A binder for this ABM domain-containing protein from Apilactobacillus faces a mixed chemical surface: strands offering backbone hydrogen bonds and hydrophobic side chains, bordered by loops with both acidic and basic residues. The binder here is an antibody Fv. All structures and binding changes below are computed rather than measured.

Target sequence: MENQISMTFGSNQILNKIRKQHPDVKLSLFKNGDDQYQIVDFSGNHNIFKNPITFNVLKNHNFTEKFEFVNYSYFNLSEDDQKIFDASIEKMDNDAELDNMISFVILKETVNRKRTVLMTTWHDYFDFNNWKKRNDFLNLAEMSLNYKRA

Starting Fv: VH: QVQLQQSGPRLVRPSQTLSLTCAISGDSITSKGVQWSWIRQSPSRGLEWLGRTKLEYWGGDDYAVSVKSRITVNPDTSRNQFTLQLNSVTPEDTALYYCARLLLTGEQGFGYFDYWGQGTLVTVSS VL: QSALTQPASVSGSPGQSITISCTGTSSDVEGLQGVSWYQQHPDKAPKVLLYEVSKRPSGVSSRFSGSKSGNTASLTISGLQAEDQADYHCSSRYLPFIWVFGGGTKLTVL

Predicted starting complex, target first:
């Protein structure tokens, strides 16, 4: 995983057109529970998308593209809650409390840096949900987005 | 032509659950490129998007932060309708409730609410 | 607190043009590229006027036009008519799959 990733959203048709137009870059297509699509360039910022969301990778714990389910948890934390988040990430970085997690990545948007994003990758929803139930710090997230590989 | 018909009680006591139903005609709840939402309106807060249907059990939370601990929006595909349940209501939940269809329009997942139900004024009072 | 701020009220005379603003109070509203506008008459549901800043759905009068500059979107109503007296709302995507509305603007036609 490079120092940046980029993504955008759209219909299945629009995003697959983008993927076909850039065969030299590996672009990964995902869908959420409401048949909406996300396309991601995990290998950096190749300036492919017209209006991308671009993230700096602040921490990479064993990222691999070999996963079928991903969660993005968005955090905009008070100073006290940030301490809880940081302690939890430190445990995970030392391989504690990962269960069946494949990898995790900490992201910060390059523009409008109000939020920290925890990206966790999994084999399926059930592995994620079991881990989520045992990790109370995830309740601090402002929003949680789930995607499956399309 | 798409029509959204709302039903449900107009008076709910504090601490109870507010439940509303939106029946869809002229479209399917499973149609692609749209989302099915609940929006409420009050004098103090104006229009407030509350959330949308979760069509898959594995989907993330798609509710407004202000209500996400108390809200559930469920589809009923067999009846082509969807419901709002808002738990533990207080007088601050008194509002005119609308269901609405969001039409998605582009690359960034932008959209607008193109069809609205008739509205249901729900009063939360003892 | 809404991430979108509108004036509480505006007024104009028949035949004039008026403009209603919608300002993003948070960078999360993506420069208002996806802003939509709704007209709401008393006791009626909102009706969309514009989407993606300036696009008009079929059946909406060309008297309604939209623009943006930076983090402020504008709805302009030209040739003001008595029936334009209504509440006007802007809306935008706040975060992926989260939507917000401005506080609304009451237009009075004098």
């Amino acid at each position: 995983m490079e120092n940046q990733i980029s993504m955008t959203f759209g219909s299945n048709q629009i995003l697959n057109k983008i993927r076909k137009q850039h065969p030299d870059v590996k672009l990964s297509l995902f869908k959420n529970g409401d048949d909406q699509y996300q396309i991601v360039d995990f290998s950096g910022n190749h300036n492919i998308f017209k209006n991308p969301i671009t993230f700096n990778v602040l921490k990479n714990h064993n990222f691999t593209e070999k996963f079928e389910f991903v969660n993005y948890s968005y955090f905009n934390l008070s100073e006290d809650d940030q301490k809880i988040f940081d302690a939890s990430i430190e445990k995970m970085d030392n391989d504690a409390e990962l269960d069946n997690m494949i990898s995790f990545v900490i992201l910060k948007e390059t523009v409008n840096r109000k939020r920290t994003v925890l990206m966790t990758t999994w084999h399926d929803y059930f592995d994620f949900n079991n881990w989520k139930k045992r990790n109370d710090f995830l309740n601090l997230a402002e929003m949680s987005l789930n995607y499956k590989r399309a | 032509q798409v029509q959204l018909q709302q039903s449900g009680p107009r008076l709910v006591r504090p601490s109870q659950t507010l439940s509303l139903t939106c029946a869809i005609s002229g479209d399917s709840i499973t149609s692609k490129g749209v989302q099915w939402s609940w929006i409420r309106q009050s004098p103090s807060r104006g229009l407030e998007w509350l959330g949308r249907t979760k069509l898959e059990y594995w989907g993330g939370d798609d509710y407004a932060v202000s209500v996400k601990s108390r809200i559930t929006v469920n589809p009923d595909t067999s009846r082509n309708q969807f419901t709002l349940q808002l738990n533990s209501v207080t007088p601050e939940d008194t509002a005119l409730y609308y269901c609405a269809r969001l039409l998605l329009t582009g690359e960034q997942g932008f959209g607008y609410f193109d069809y609205w139900g008739q509205g249901t004024l729900v009063t939360v009072s003892s | 607190q809404s991430a979108l701020t509108q004036p509480a009220s505006v007024s104009g005379s028949p035949g004039q043009s008026i403009t209603i603003s919608c300002t993003g109070t948070s960078s999360d509203v993506e420069g208002l590229q996806g802003v939509s506008w709704y007209q709401q008459h008393p006791d009626k549901a909102p009706k969309v006027l514009l989407y993606e800043v300036s696009k008009r759905p079929s059946g909406v009068s060309s008297r309604f036009s939209g623009s943006k500059s930076g983090n402020t979107a504008s709805l302009t109503i030209s040739g003001l008519q008595a029936e334009d007296q209504a509440d006007y709302h802007c809306s935008s995507r706040y975060l992926p799959f989260i939507w917000v509305f401005g506080g609304g603007t009451k237009l009075t036609v004098l």

Numbering is sequential along each chain, not by an antibody scheme. Each mutant is made from the template, the best design so far.

The first mutant is heavy-chain Q108K/light-chain F97G. In CDR-H3, Q108 pairs its backbone with target F9 and rests on N51; in CDR-L3, F97 lies against target Q36 and L145. In the model, this pair seems unfavorable to binding when placed in the template. K108 only grazes the target and G97 has no lasting contact, so either lost backbone pairing or lost packing could be responsible.

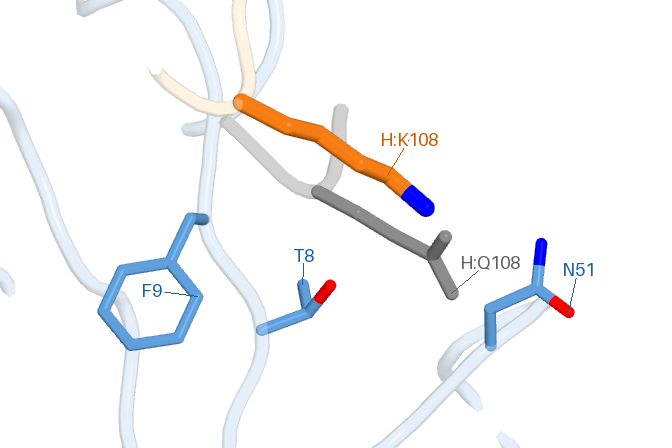
Heavy-chain Q108K near target T8, F9 and N51, with the old side chain gray, the new one orange and target residues blue. In every panel, a dashed line is a polar contact in that particular model; only those that persist from model to model count as bonds in the text.

Heavy-chain Q35R/Y57E changes a CDR-H1 glutamine that hydrogen-bonds to target Q36 and a CDR-H2 tyrosine that touches target Y125 and F126. In silico, affinity declines relative to the template. R35 hardly engages the target, even acidic D34, and E57 keeps only Y125. Both losses may contribute.

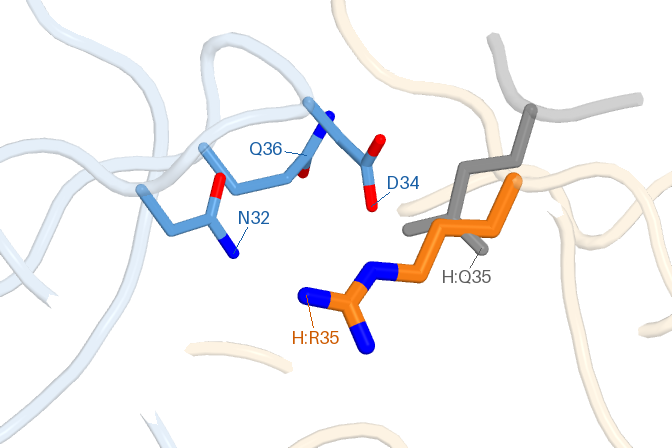
Heavy-chain Q35R with target N32, D34 and Q36.

Heavy-chain G109F replaces a CDR-H3 glycine that just brushes target F9 and G10. This binder is a stronger predicted hit and becomes the template. The ring settles against target F9, G10 and Q36, probably burying surface that glycine leaves uncovered.

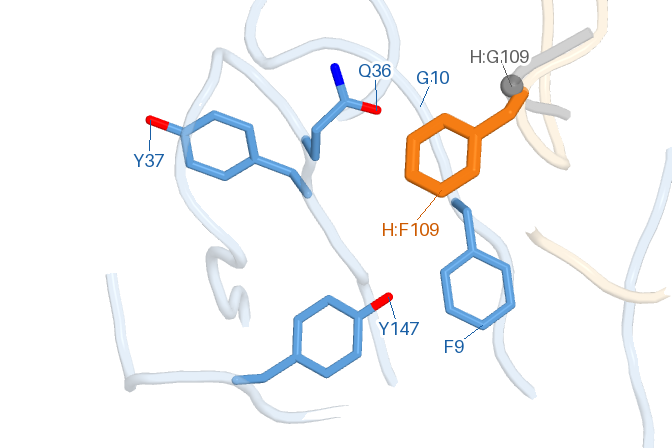
Heavy-chain G109F with target F9, G10, Q36, Y37 and Y147.

Heavy-chain E107L removes a CDR-H3 glutamate that, in this template, hydrogen-bonds to target T8 and the backbone of K50 and N51, while lying against I18 and F49. Given this mutation, the binder is expected to bind worse. Leucine makes only glancing contact with target F9, G10 and I14, likely because a hydrocarbon side chain cannot accept the hydrogen bonds that anchor the carboxylate.

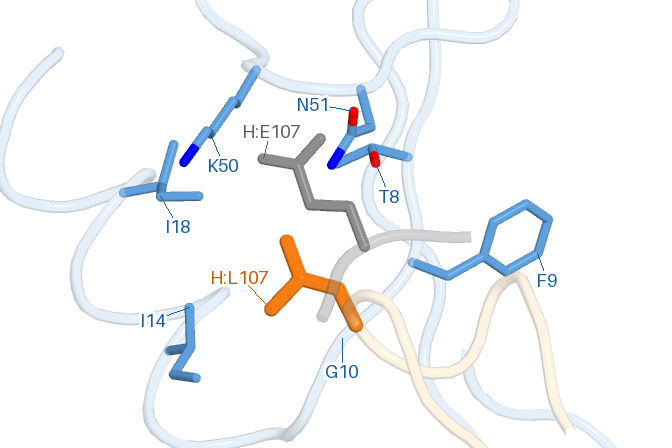
Heavy-chain E107L with target T8, F9, G10, I14, I18, K50 and N51.

Heavy-chain F109V exchanges the ring resting on target F9, G10 and Q36 for a small branched group. Placed in the template, it appears unfavorable to predicted binding. Valine contacts target N51 instead, suggesting that this position needs reach and shape as well as hydrophobicity.

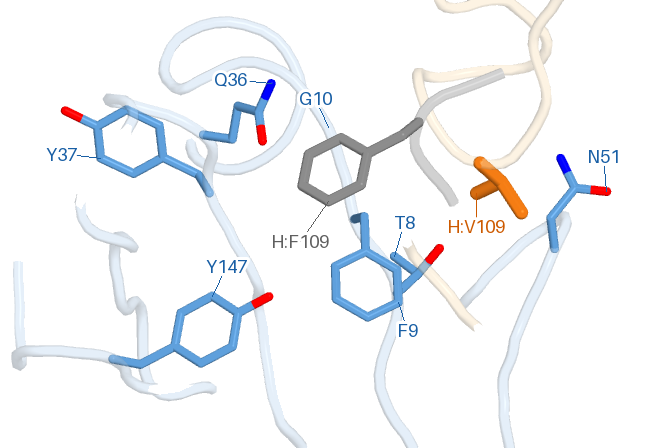
Heavy-chain F109V with target F9, G10, Q36 and N51.

Heavy-chain G59Q/Q108N alters two loops. In CDR-H2, the G59 backbone bonds to target N32; Q108 bonds to target T8, F9, N51 and P52 and leans on I53. Computed affinity improves over the template, and both mutations are carried forward. Q59 lies along target N32 and G33, hydrogen-bonds to G33 and D34, and pairs backbones with N146. The shorter N108 keeps most of its predecessor's contacts but loses target P52. The network around Q59 is a plausible source of the gain, although the mutations are not tested separately.

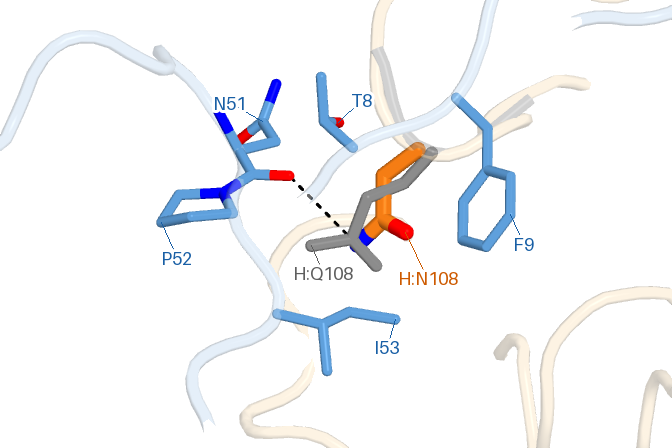
Heavy-chain Q108N with target T8, F9, N51, P52 and I53.

Heavy-chain F110T replaces a CDR-H3 ring that covers target N51. The result is a weaker predicted hit than the template. Threonine holds no consistent contact, perhaps because it is too short, and the distant bond between heavy-chain Q59 and target N146 also disappears.

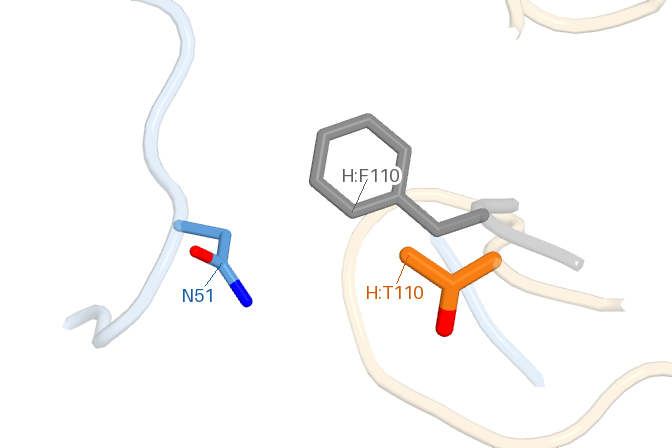
Heavy-chain F110T beside target N51.

Heavy-chain F110L/light-chain S27L changes that same ring on target N51, plus a CDR-L1 serine that now only skims target N112. With these mutations, the model expects poorer binding than the template's. L110 scarcely reaches N51. L27 bonds to N112 through its backbone, but light-chain Y94 lets go of target R115. Together with F110T, this suggests a preference for a ring at 110, though S27L may share the cost.

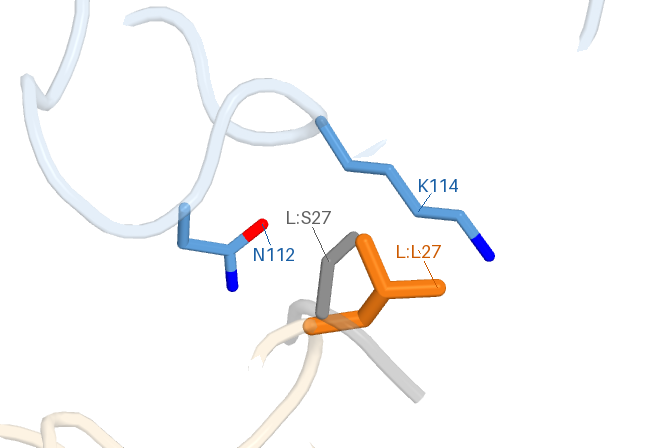
Light-chain S27L with target N112 and K114.

Heavy-chain E107K reverses the charge of the glutamate tucked against target T8 and F49 and bonded to the K50 and N51 backbone. In the modelled template, it seems highly unfavorable to binding. Lysine finds no stable contact. It cannot accept those hydrogen bonds and may also be repelled by target K50, which would explain a larger penalty than leucine's.

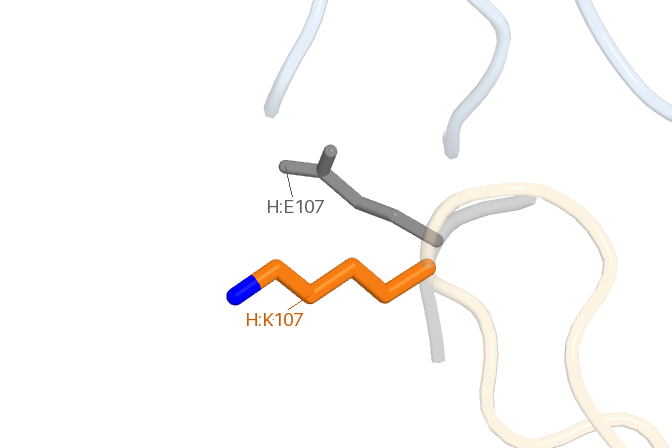
Heavy-chain E107K, with the old binder laid onto the new pose and no target residue close enough to draw.

Heavy-chain N108E puts an acid in place of the asparagine that bonds to target T8, F9 and N51 and touches I53. In silico, affinity falls far below the template's. E108 still touches and bonds to N51, but the backbone bonds to T8 and F9 are gone, and heavy-chain E107 slips off target T8. A carboxylate cannot donate a hydrogen bond as an amide can, which may unseat this stretch of the loop.

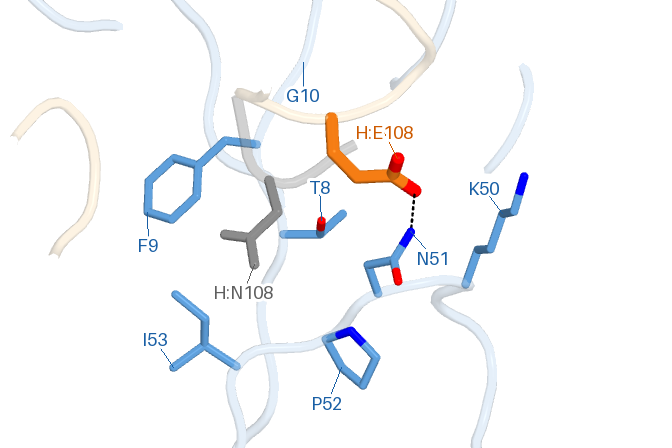
Heavy-chain N108E with target T8, F9, N51 and I53.

Heavy-chain K32S removes a CDR-H1 lysine that forms a salt bridge with target D35. This binder is predicted to be a stronger hit and becomes the template. Serine makes no persistent contact, while light-chain S27 gains one with target K114. The contacts do not readily explain the improvement.

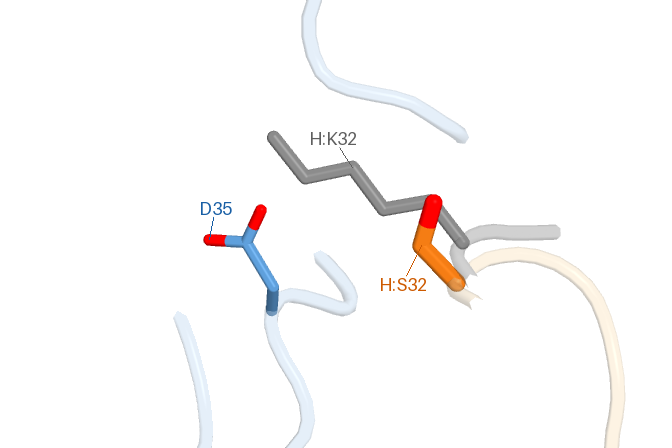
Heavy-chain K32S beside target D35.

Heavy-chain N108Q/F109N changes the asparagine whose backbone bonds to target T8 and F9, and the ring now spanning target F9, G10, S11 and Q36. Given both, the binder is expected to bind much worse than the template. Q108 preserves the backbone bonds. N109 hydrogen-bonds to target F9 and G10 but packs against F9 alone. Since glutamine at 108 is accommodated in earlier templates, loss of the ring is the likelier cause, though it is not isolated here.

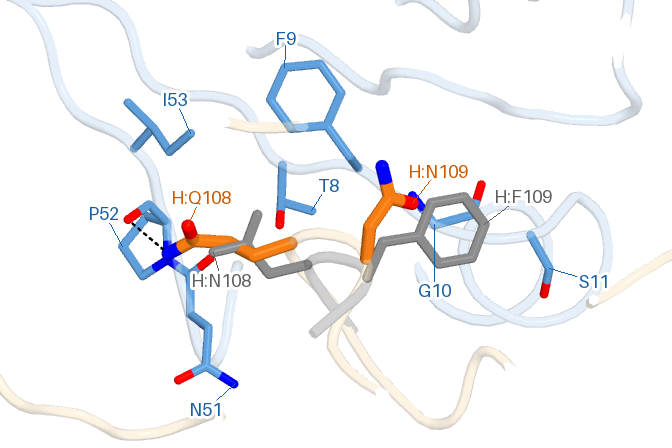
Heavy-chain N108Q/F109N with target T8, F9, G10, S11 and N51.

Heavy-chain K54N/G60H changes two loosely engaged CDR-H2 residues: K54 is near target D34, and G60 near target S144 and L145's neighbor N146. Added to the template, the pair looks unfavorable to computed binding. N54 remains marginal. H60 lies along target S144 to N146 and bonds to the S144 backbone, but heavy-chain D61 loses its backbone pairing with S144. The added bulk may displace a better interaction; losing positive charge near D34 could also matter.

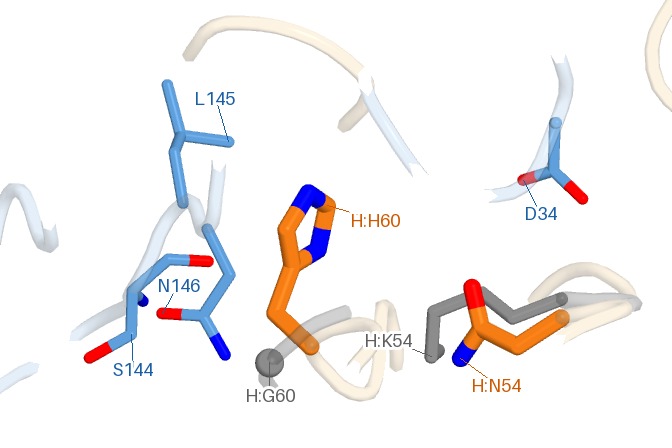
Heavy-chain K54N/G60H with target D34, S144, L145 and N146.

Light-chain L95E replaces a CDR-L3 leucine nestled among target Y74, R115, E142 and M143. Modelled affinity drops sharply relative to the template. Glutamate forms a salt bridge with R115 and still touches M143, but sits close to target E109 and E142. Repulsion and lost nonpolar packing probably outweigh the new ion pair.

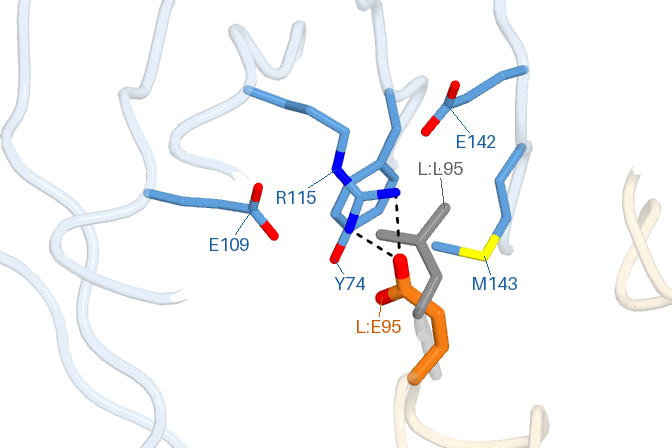
Light-chain L95E with target Y74, E109, R115, E142 and M143.

Heavy-chain Q59I swaps out the glutamine bonded to target G33, D34 and N146. This binder is a far weaker predicted hit than the template. Isoleucine retains only packing against target N32. Even the backbone pairing with N146 is lost, suggesting that the amide both grips the target loop and helps position CDR-H2.

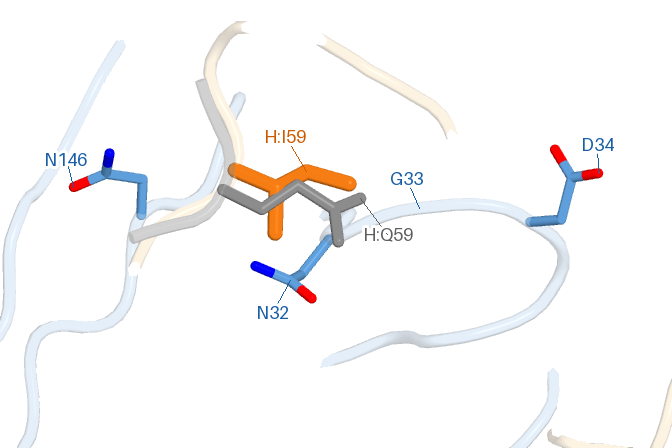
Heavy-chain Q59I with target N32, G33, D34 and N146.

The best design overall carries heavy-chain K32S/G59Q/Q108N/G109F. It is predicted to bind far better than the starting Fv, with a confidently modelled interface.

Final Fv: VH: QVQLQQSGPRLVRPSQTLSLTCAISGDSITSSGVQWSWIRQSPSRGLEWLGRTKLEYWQGDDYAVSVKSRITVNPDTSRNQFTLQLNSVTPEDTALYYCARLLLTGENFFGYFDYWGQGTLVTVSS VL: QSALTQPASVSGSPGQSITISCTGTSSDVEGLQGVSWYQQHPDKAPKVLLYEVSKRPSGVSSRFSGSKSGNTASLTISGLQAEDQADYHCSSRYLPFIWVFGGGTKLTVL

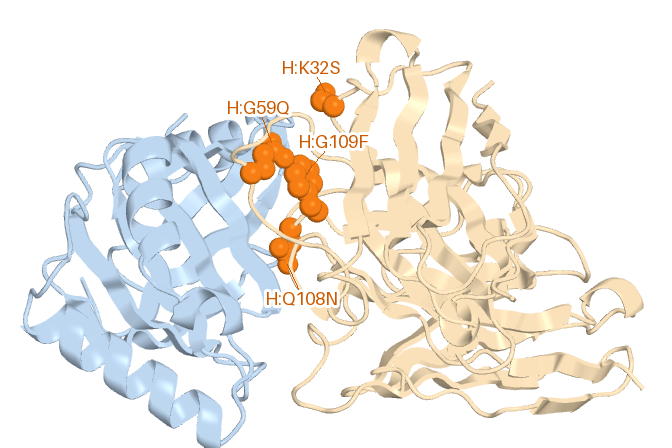
The final complex, with the target pale blue, the binder pale orange and side chains that differ from the start as orange spheres.

The predictions favor a CDR-H3 that combines hydrogen bonding with aromatic cover. That means glutamate at heavy-chain 107 for the backbone of target K50 and N51, a neutral amide at 108 that preserves backbone pairing with target F9, and phenylalanines at 109 and 110, over target F9, G10 and Q36 and over N51 respectively. In CDR-H2, they favor glutamine at heavy-chain 59, linking target G33 and D34 with N146, beside the broadly packed but untested heavy-chain W58. Light-chain 95 does better as leucine than as glutamate, within a hydrophobic CDR-L3 stretch covering target Y74, M143 and L145. Heavy-chain 32 does better as serine than as lysine.

The predictions disfavor shrinking the CDR-H3 rings, replacing the polar anchors at heavy-chain 59 and 107 with hydrocarbon, and placing a positive charge at heavy-chain 107 or an acid at heavy-chain 108 or light-chain 95. On this surface, preserved backbone bonds and packing appear to be better guides to predicted affinity than the presence of a salt bridge.